Notebook: a two-helix minibinder against a bacterial STAS/SEC14 domain

The target was a STAS/SEC14 domain-containing protein from Bacteria, and the sequence used may be only one domain of it. Target sequence: MPYKLSIEENGHGIVITLSGLVKGEEIFRLNEQFMSDESYPQWRYQIWDFSNIADIDVTFDQLRSYAIQDSIASRINPNQRIAIIPRKKSQGGLDSIFHVYEEVWGGYESKSFRDVDAARQWAQSGQKKHSQET

The binder was to sit on a surface built from target helices. That surface has a greasy part, with Phe28, Met35, Ile68, Ile72, Ile76 and Trp105, and a charged part, with Glu32 on the acidic side and Arg64 and Arg75 on the basic side. Ser36, Ser65, Ser71 and Gln69 add polar groups between them. The binder was a minibinder of 69 residues, with two helices joined by a short loop. Starting binder: QKKSSSESKYERAARSVKKQFSKIVRRFEDRLEEARKAGDKAKVRKLIREAMKEMEDVFDDFEKLEKKQ

Here is the predicted structure of the unmutated complex.
Amino acid sequence: MPYKLSIEENGHGIVITLSGLVKGEEIFRLNEQFMSDESYPQWRYQIWDFSNIADIDVTFDQLRSYAIQDSIASRINPNQRIAIIPRKKSQGGLDSIFHVYEEVWGGYESKSFRDVDAARQWAQSGQKKHSQET
Amino acid sequence: QKKSSSESKYERAARSVKKQFSKIVRRFEDRLEEARKAGDKAKVRKLIREAMKEMEDVFDDFEKLEKKQ
Repeated sequence: MPYKLSIEENGHGIVITLSGLVKGEEIFRLNEQFMSDESYPQWRYQIWDFSNIADIDVTFDQLRSYAIQDSIASRINPNQRIAIIPRKKSQGGLDSIFHVYEEVWGGYESKSFRDVDAARQWAQSGQKKHSQET
Repeated sequence: QKKSSSESKYERAARSVKKQFSKIVRRFEDRLEEARKAGDKAKVRKLIREAMKEMEDVFDDFEKLEKKQ
């Protein structure tokens, strides 16, 4: 699975641009890689850009697994938003199902957008520190 | 937003699963933090996979009960 990782907002914003055939196991491994990164506690949002992928092969069980990963991740870093830019030719539904799993099991706010600029605006507008409110 | 005056069956089950998830994560937290501080990325990934396995088993058990009802 080819991907490009772009770091912005002084290390707080992460944009993941995916291409080619995306398989659910590859997303799972990428999430594991992120959670093991030393800088992960500093991240405040992730934007997953699927808009130009060739195809996607992800099951509903895998979407649930990503949300469960996020329940662990939120103990490491409680202050993230997850934005998804779905594949343009997709009928939709996979991202909607993920958002439901994320709300119920995960721990991060998550939402879909048409483009990266809209996603970034949303991700930055809600930056707050739940555990560190003063 | 389908709220009633009483909590739905799904909402009760989800809360129970979330409580079990919290118990699982608490058992892994100290080891995860130790591995992250040591920079041991392989151990971090292994610990995440172990916690995930336990959480998936909790969810699978919940799903089986839903089907039998």

The structures and the effects on binding were all computed, the latter from the interface scores of a structure prediction model; nothing was measured. Each variant was compared with the parent, meaning the best design so far.

Bearing the K41Y substitution, the binder was predicted to bind the target much less strongly. Lys41 stood at the start of the binder's second helix, where its side chain lay against the target's Ser36. With tyrosine there, the model gave no placement it could trust, so any new contacts could not be read. A bulky aromatic ring was probably a poor match for a small polar serine. The parent was kept.

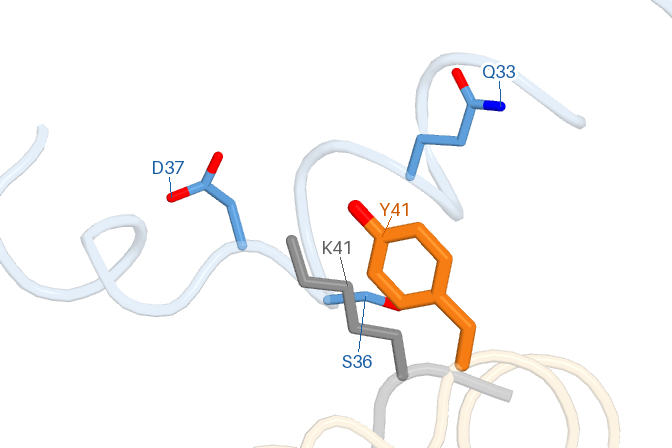
Close-up of K41Y, with the old side chain in gray, the new one in orange and the target's Gln33, Ser36 and Asp37 in blue. The close-ups each come from a single predicted structure, whose polar contacts are dashed; the discussion ignores those that don't recur across predictions.

I48M was tried next, and with it recognition of the target was predicted to deteriorate. Ile48, in the binder's second helix, rested on the target's Met35 in the parent. Methionine is also apolar, so loss of greasy character cannot be the reason. The longer, more flexible side chain may have suited the spot less well, but with the variant's pose uncertain this stayed a guess. Ile48 remained.

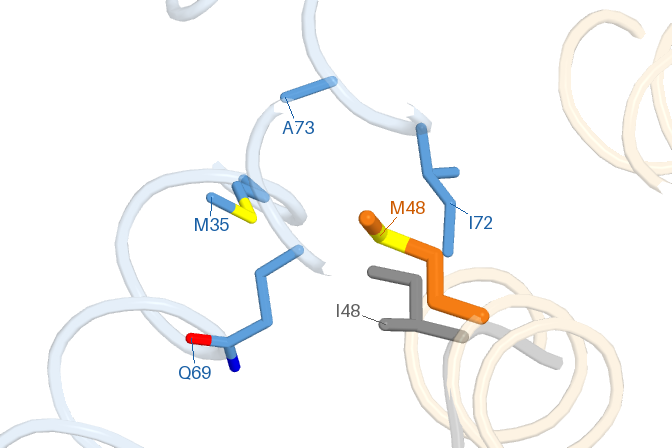
Close-up of I48M, with the target's Met35, Gln69, Ile72 and Ala73.

For E63L, predicted binding to the target was lower. Glu63, late in the second helix, formed a salt bridge with the target's Arg64, although it also sat near the like-charged Asp61 of the target. Leucine carries no charge, so the likeliest cost was the loss of that salt bridge. The variant's own contacts could not be read with confidence, and the parent went forward unchanged.

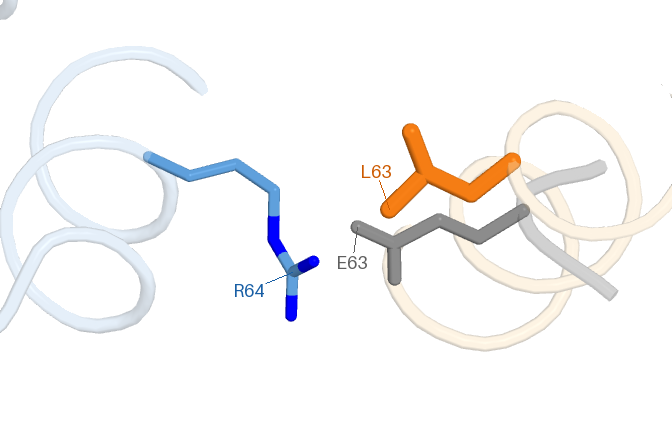
Close-up of E63L, with the target's Arg64.

It was E29V, I48T and E56Q, made together, whose consequences came next: predicted binding worsened greatly. In the parent, Glu29 of the first helix made a salt bridge with the target's Arg75, Ile48 lay on Met35, and Glu56 of the second helix hydrogen-bonded to Ser65. The set removed two negative charges and put a polar threonine beside a greasy residue, and either could have hurt. No single change could be blamed from this variant, and it was dropped.

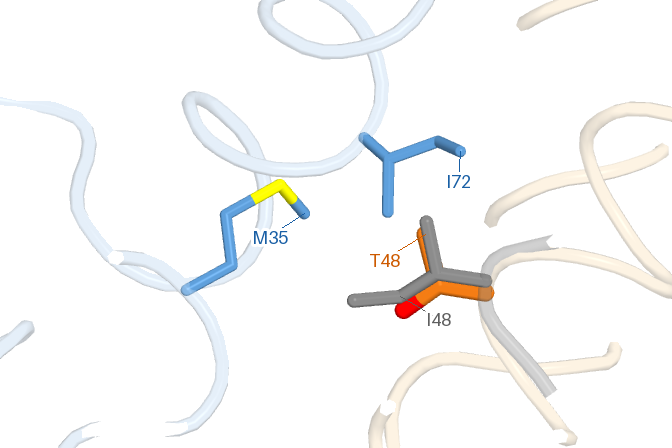
Close-up of I48T, with the target's Met35 and Ile72.

Here is what E56S did to this binder: it lowered the predicted affinity by a large margin. Glu56 was the only residue altered, so the effect belonged to that position. Its hydrogen bond to the target's Ser65 was at stake, and serine is both shorter and uncharged. It probably could not replace what glutamate offered, though the variant's pose was too uncertain to show this. Glu56 stayed.

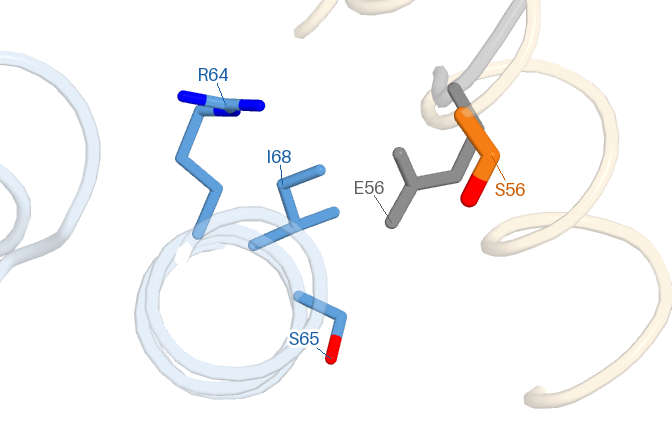
Close-up of E56S, with the target's Arg64, Ser65 and Ile68.

When it came to R15K, E29M and E56Q together, predicted binding stayed about where it was. Residue 15, in the first helix, had no steady contact with the target before or after. Met29 gave up the salt bridge with the target's Arg75 but still lay against it, and Gln56 kept only a faint touch on Ser65. Elsewhere, the binder's Val25 gained contact with Ile72 while Met52 lost Ser65. These gains and losses may roughly have cancelled. With no improvement, the parent was retained.

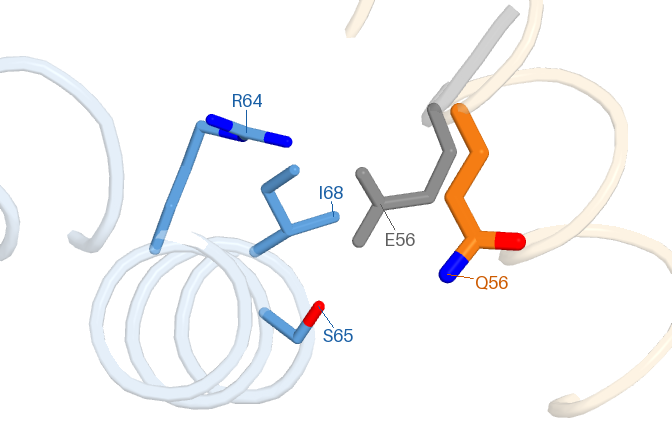
Close-up of E56Q from the variant with R15K, E29M and E56Q, with the target's Arg64, Ser65 and Ile68.

Bearing E29S, K41P and M52Y at once, the binder was predicted to bind the target less strongly. The parent's Glu29 paired with the target's Arg75, Lys41 lay on Ser36, and Met52, in the middle of the second helix, covered Phe28, Ser65, Ile68, Gln69 and Ile72. Serine at 29 cannot form a salt bridge, which may have been part of the cost. The three effects could not be separated, and the variant was set aside.

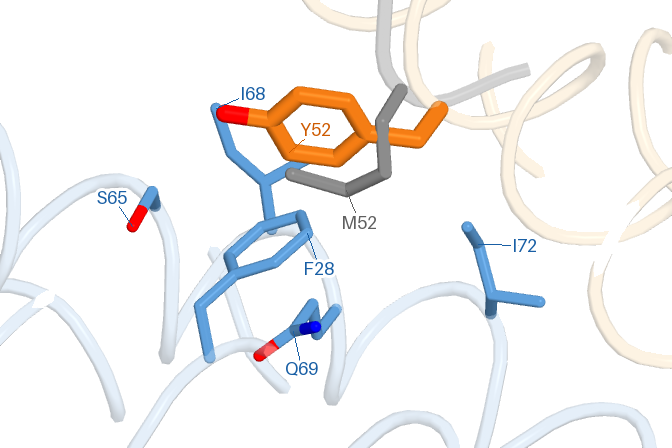
Close-up of M52Y, with the target's Phe28, Ser65, Ile68, Gln69 and Ile72.

With G39Y, recognition of the target was predicted to deteriorate. Gly39 lay in the loop between the binder's helices and made only slight contact with the target's Glu38. Little was therefore lost at the interface itself. Glycine is the most flexible residue, and a large ring in its place may have disturbed the turn, but the contacts could not confirm it. The parent held.

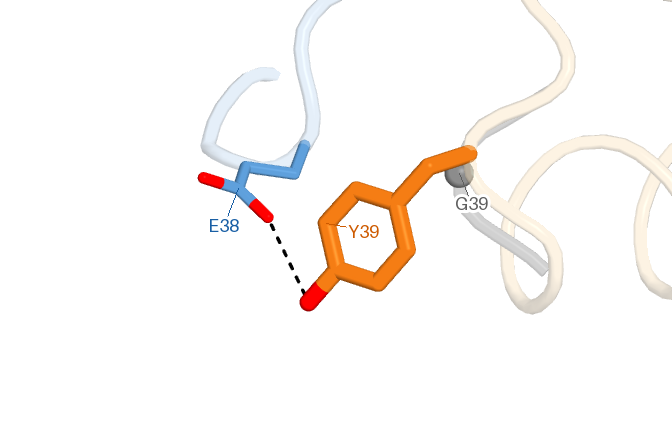
Close-up of G39Y, with the target's Glu38.

For E56Q on its own, predicted binding was lower. This was the same change that had been tolerated alongside R15K and E29M. Glutamine is close to glutamate in size but has no charge, so the missing negative charge near the target's Ser65 and Arg64 was a plausible cause. Why the earlier company made it harmless could not be settled from the contacts. Glu56 was kept again.

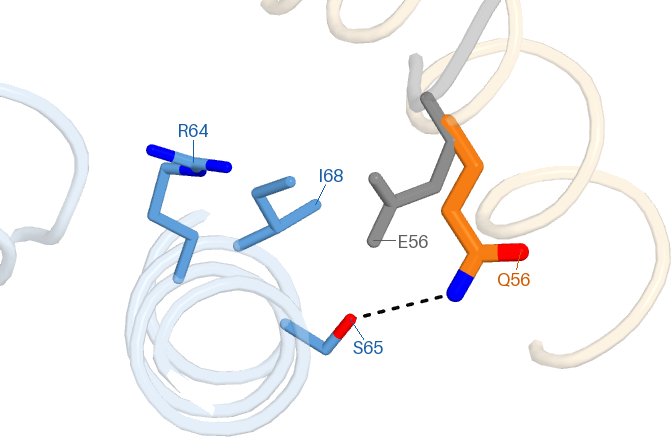
Close-up of E56Q as a single change, with the target's Arg64, Ser65 and Ile68.

It was R49N whose consequences were examined next: predicted binding worsened greatly. Arg49, in the second helix, lay against the target's Glu32 and formed a salt bridge with it. Asparagine is shorter and neutral, so that pairing of opposite charges could not survive, and its loss probably explained much of the drop. The model reached no dependable pose for the variant, and Arg49 remained in the parent.

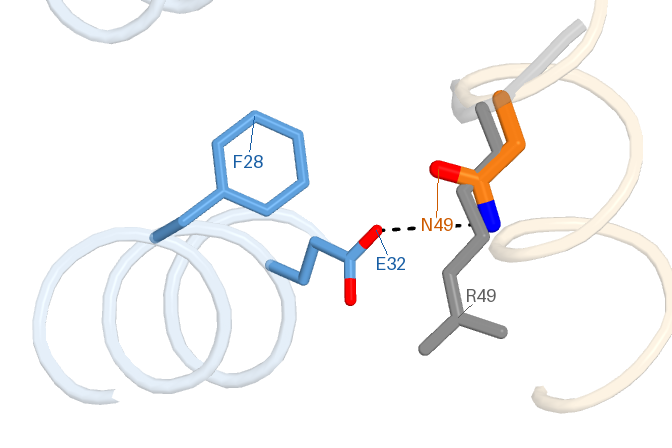
Close-up of R49N, with the target's Phe28 and Glu32.

Here is what Y10F, E29A and E56D did together: they lowered the predicted affinity by a large margin. Tyr10, near the start of the first helix, had no steady contact with the target. Glu29 had its salt bridge with Arg75 and Glu56 its hydrogen bond to Ser65. Alanine removed the charge at 29, while aspartate kept the charge at 56 on a shorter side chain. Either may have contributed, and the set did not show which. The variant was not adopted.

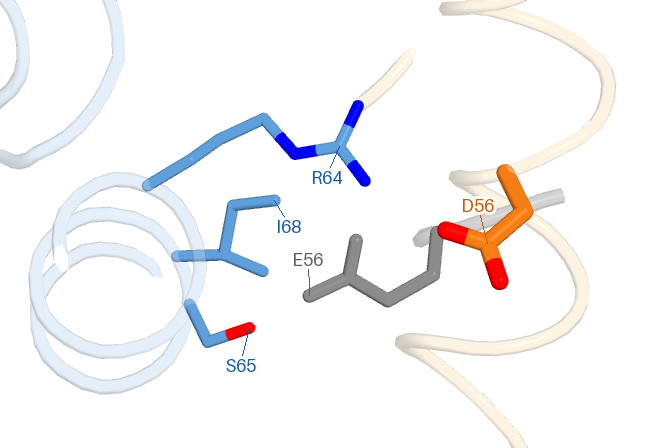
Close-up of E56D, with the target's Arg64, Ser65 and Ile68.

When it came to V25I, predicted binding to the target got better. Val25, in the first helix, had touched only the target's Arg75. Ile25 kept that contact and also reached Ser71 and Ile72. The slightly larger apolar side chain probably covered more of the surface, including the greasy Ile72. The binder with Ile25 became the new parent.

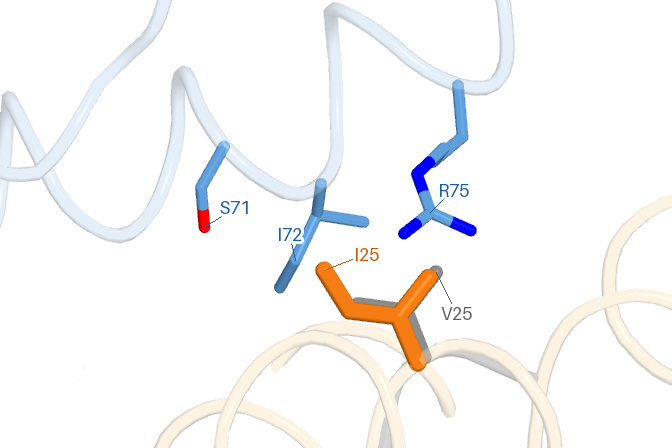
Close-up of V25I, with the target's Ser71, Ile72 and Arg75.

Bearing the F59V substitution, the binder was predicted to bind the target much more strongly. Phe59, in the second helix, had lain against the target's Arg64 and Trp105. Val59 kept both contacts and added Ile68, while Glu56 and Glu63 also gained packing, on Ser65 and Arg64. The smaller side chain may have let the surfaces sit closer together. Val59 joined Ile25 in the parent.

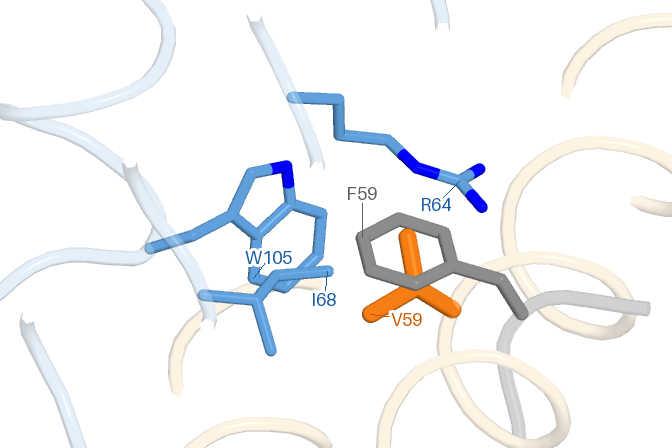
Close-up of F59V, with the target's Arg64, Ile68 and Trp105.

With I25A, V44L and D60G made together, recognition of the target was predicted to deteriorate sharply. Ile25 had been lying on the target's Ile72 and Arg75, Val44 on Ser36, and Asp60 had formed a salt bridge with Arg64. The set cut back the greasy side chain at 25 and removed the charge at 60, and both losses were plausible causes. The pose was uncertain and the shares could not be divided, so the parent stood.

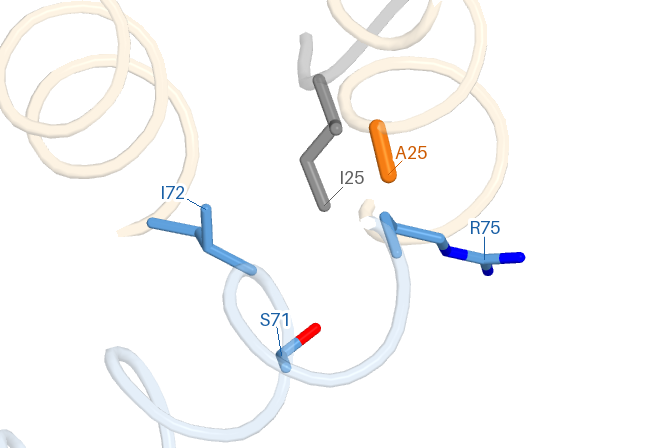
Close-up of I25A, with the target's Ser71, Ile72 and Arg75.

For F21Y, I25K and R26D together, predicted binding was higher. All three positions lie in the first helix. Tyr21 lost the target's Ile68 but kept Ser71 and Trp105, and its side chain gained a hydrogen bond to the backbone of Trp105. Lys25 hydrogen-bonded to Ser71, despite sitting near the like-charged Arg75. Asp26 formed a salt bridge with Arg75, which its arginine predecessor had barely met. The added polar and charged pairings probably outweighed the losses, though the credit could not be split. All three changes entered the parent.

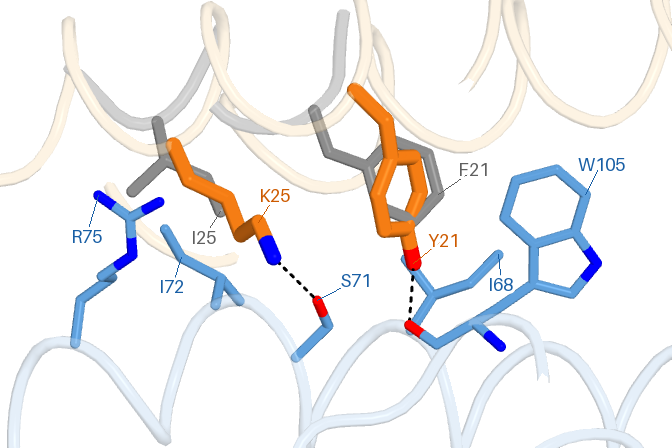
Close-up of I25K and F21Y, with the target's Ile68, Ser71, Ile72, Arg75 and Trp105.

It was R36F whose consequences came next: predicted binding worsened greatly. Arg36, at the end of the first helix, lay on the target's Pro41 and Ile76. Phe36 kept both and added Asp37 and Glu38, so its own contacts did not explain the result. Elsewhere, Ser22 lost its hydrogen bond to Arg75, and Lys25 and Leu32 came away from Ile72. Swapping a positive charge for a greasy ring near acidic residues may have been unfavorable. Arg36 stayed.

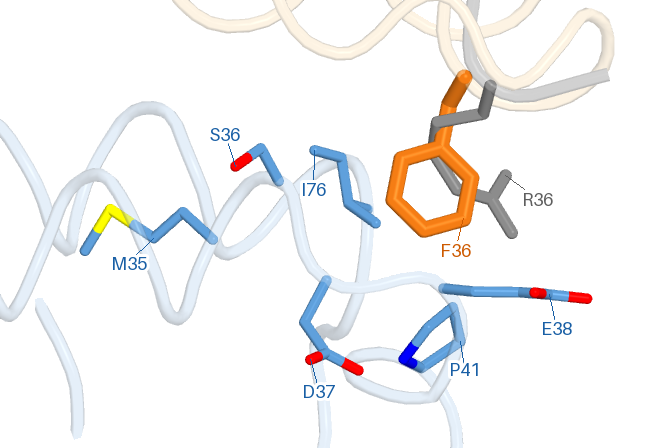
Close-up of R36F, with the target's Met35, Ser36, Asp37, Glu38, Pro41 and Ile76.

Here is what M52V did to this binder: it left the predicted affinity about the same. Met52 had covered the target's Phe28, Ser65, Ile68 and Gln69. Val52 kept all but Ser65, and the binder's Met55 lost its contact with Ile72. Valine is smaller but still apolar, which probably preserved most of what mattered. With no gain to carry forward, Met52 remained in the parent.

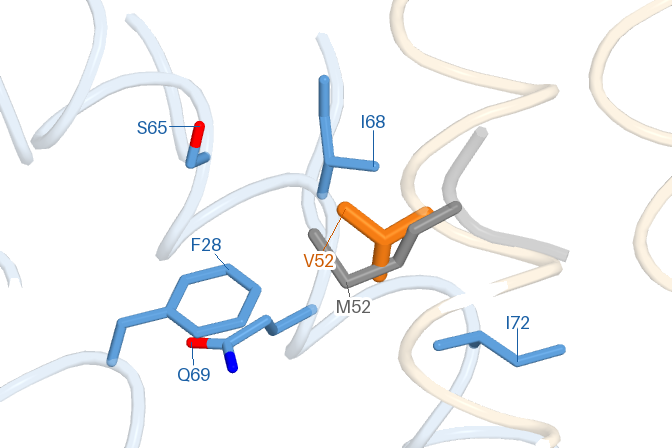
Close-up of M52V, with the target's Phe28, Ser65, Ile68, Gln69 and Ile72.

When it came to Y21V, R49P and F62I together, predicted binding got much worse. Val21 still touched the target's Trp105 but lost Ser71 and the hydrogen bond to the Trp105 backbone. Pro49 lost the salt bridge with Glu32, and Ile62 stayed on Trp105 as Phe62 had. Val17 and Lys18 of the binder also came away from Trp105. The loss of polar and charged pairings probably weighed heavily, but the set did not isolate any one change. The parent was left as it was.

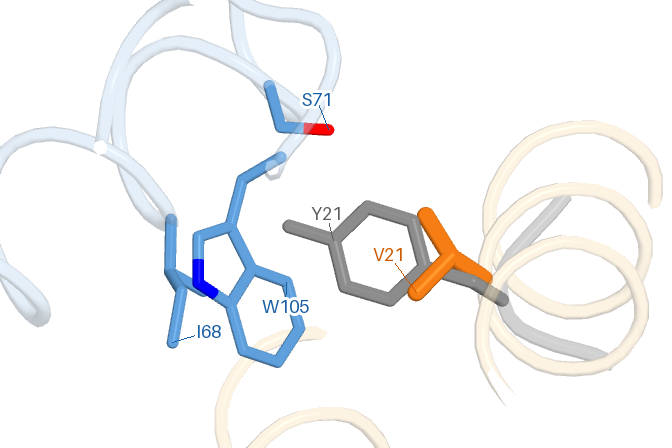
Close-up of Y21V, with the target's Ile68, Ser71 and Trp105.

The best design overall was therefore the parent that carried F21Y, V25K, R26D and F59V relative to the starting binder. It was predicted to bind far better than the start, with a confidently modelled interface. Final binder: QKKSSSESKYERAARSVKKQYSKIKDRFEDRLEEARKAGDKAKVRKLIREAMKEMEDVVDDFEKLEKKQ

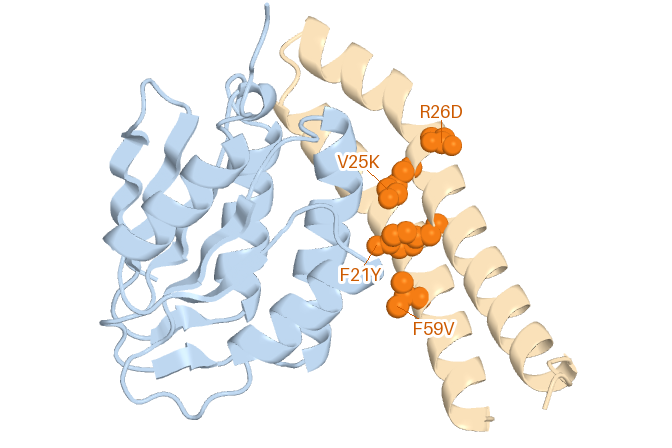
The whole final complex, with the target in pale blue, the binder in pale orange and the side chains that differ from the start shown as orange spheres.

Taken together, the predictions favored a binder that matched charge with charge around a greasy center. On the second helix, Arg49 faced the target's Glu32, and the single change to asparagine argued for keeping a positive charge there. Glu63 faced Arg64, and leucine was a poor replacement. Position 56 favored glutamate: serine and glutamine each did worse alone, although glutamine was tolerated in one combination. Position 59 favored valine over phenylalanine beside Arg64, Ile68 and Trp105. Position 52 accepted methionine or valine against Phe28 and Ile68, while tyrosine was tested only in a losing set. At 48, isoleucine was favored over methionine.

On the first helix, isoleucine beat valine at 25. Lysine there came with Tyr21 and Asp26, so the three are best treated as a group that serves Ser71, Arg75 and Trp105. Glu29 also paired with Arg75, but it was never changed alone, and methionine was tolerated in one set, so its own weight stayed open. The changes to avoid were tyrosine at 41 and in the loop at 39, phenylalanine at 36, and the loss of charge at 49 or 63. Extra contacts alone were no guarantee, as Phe36 showed.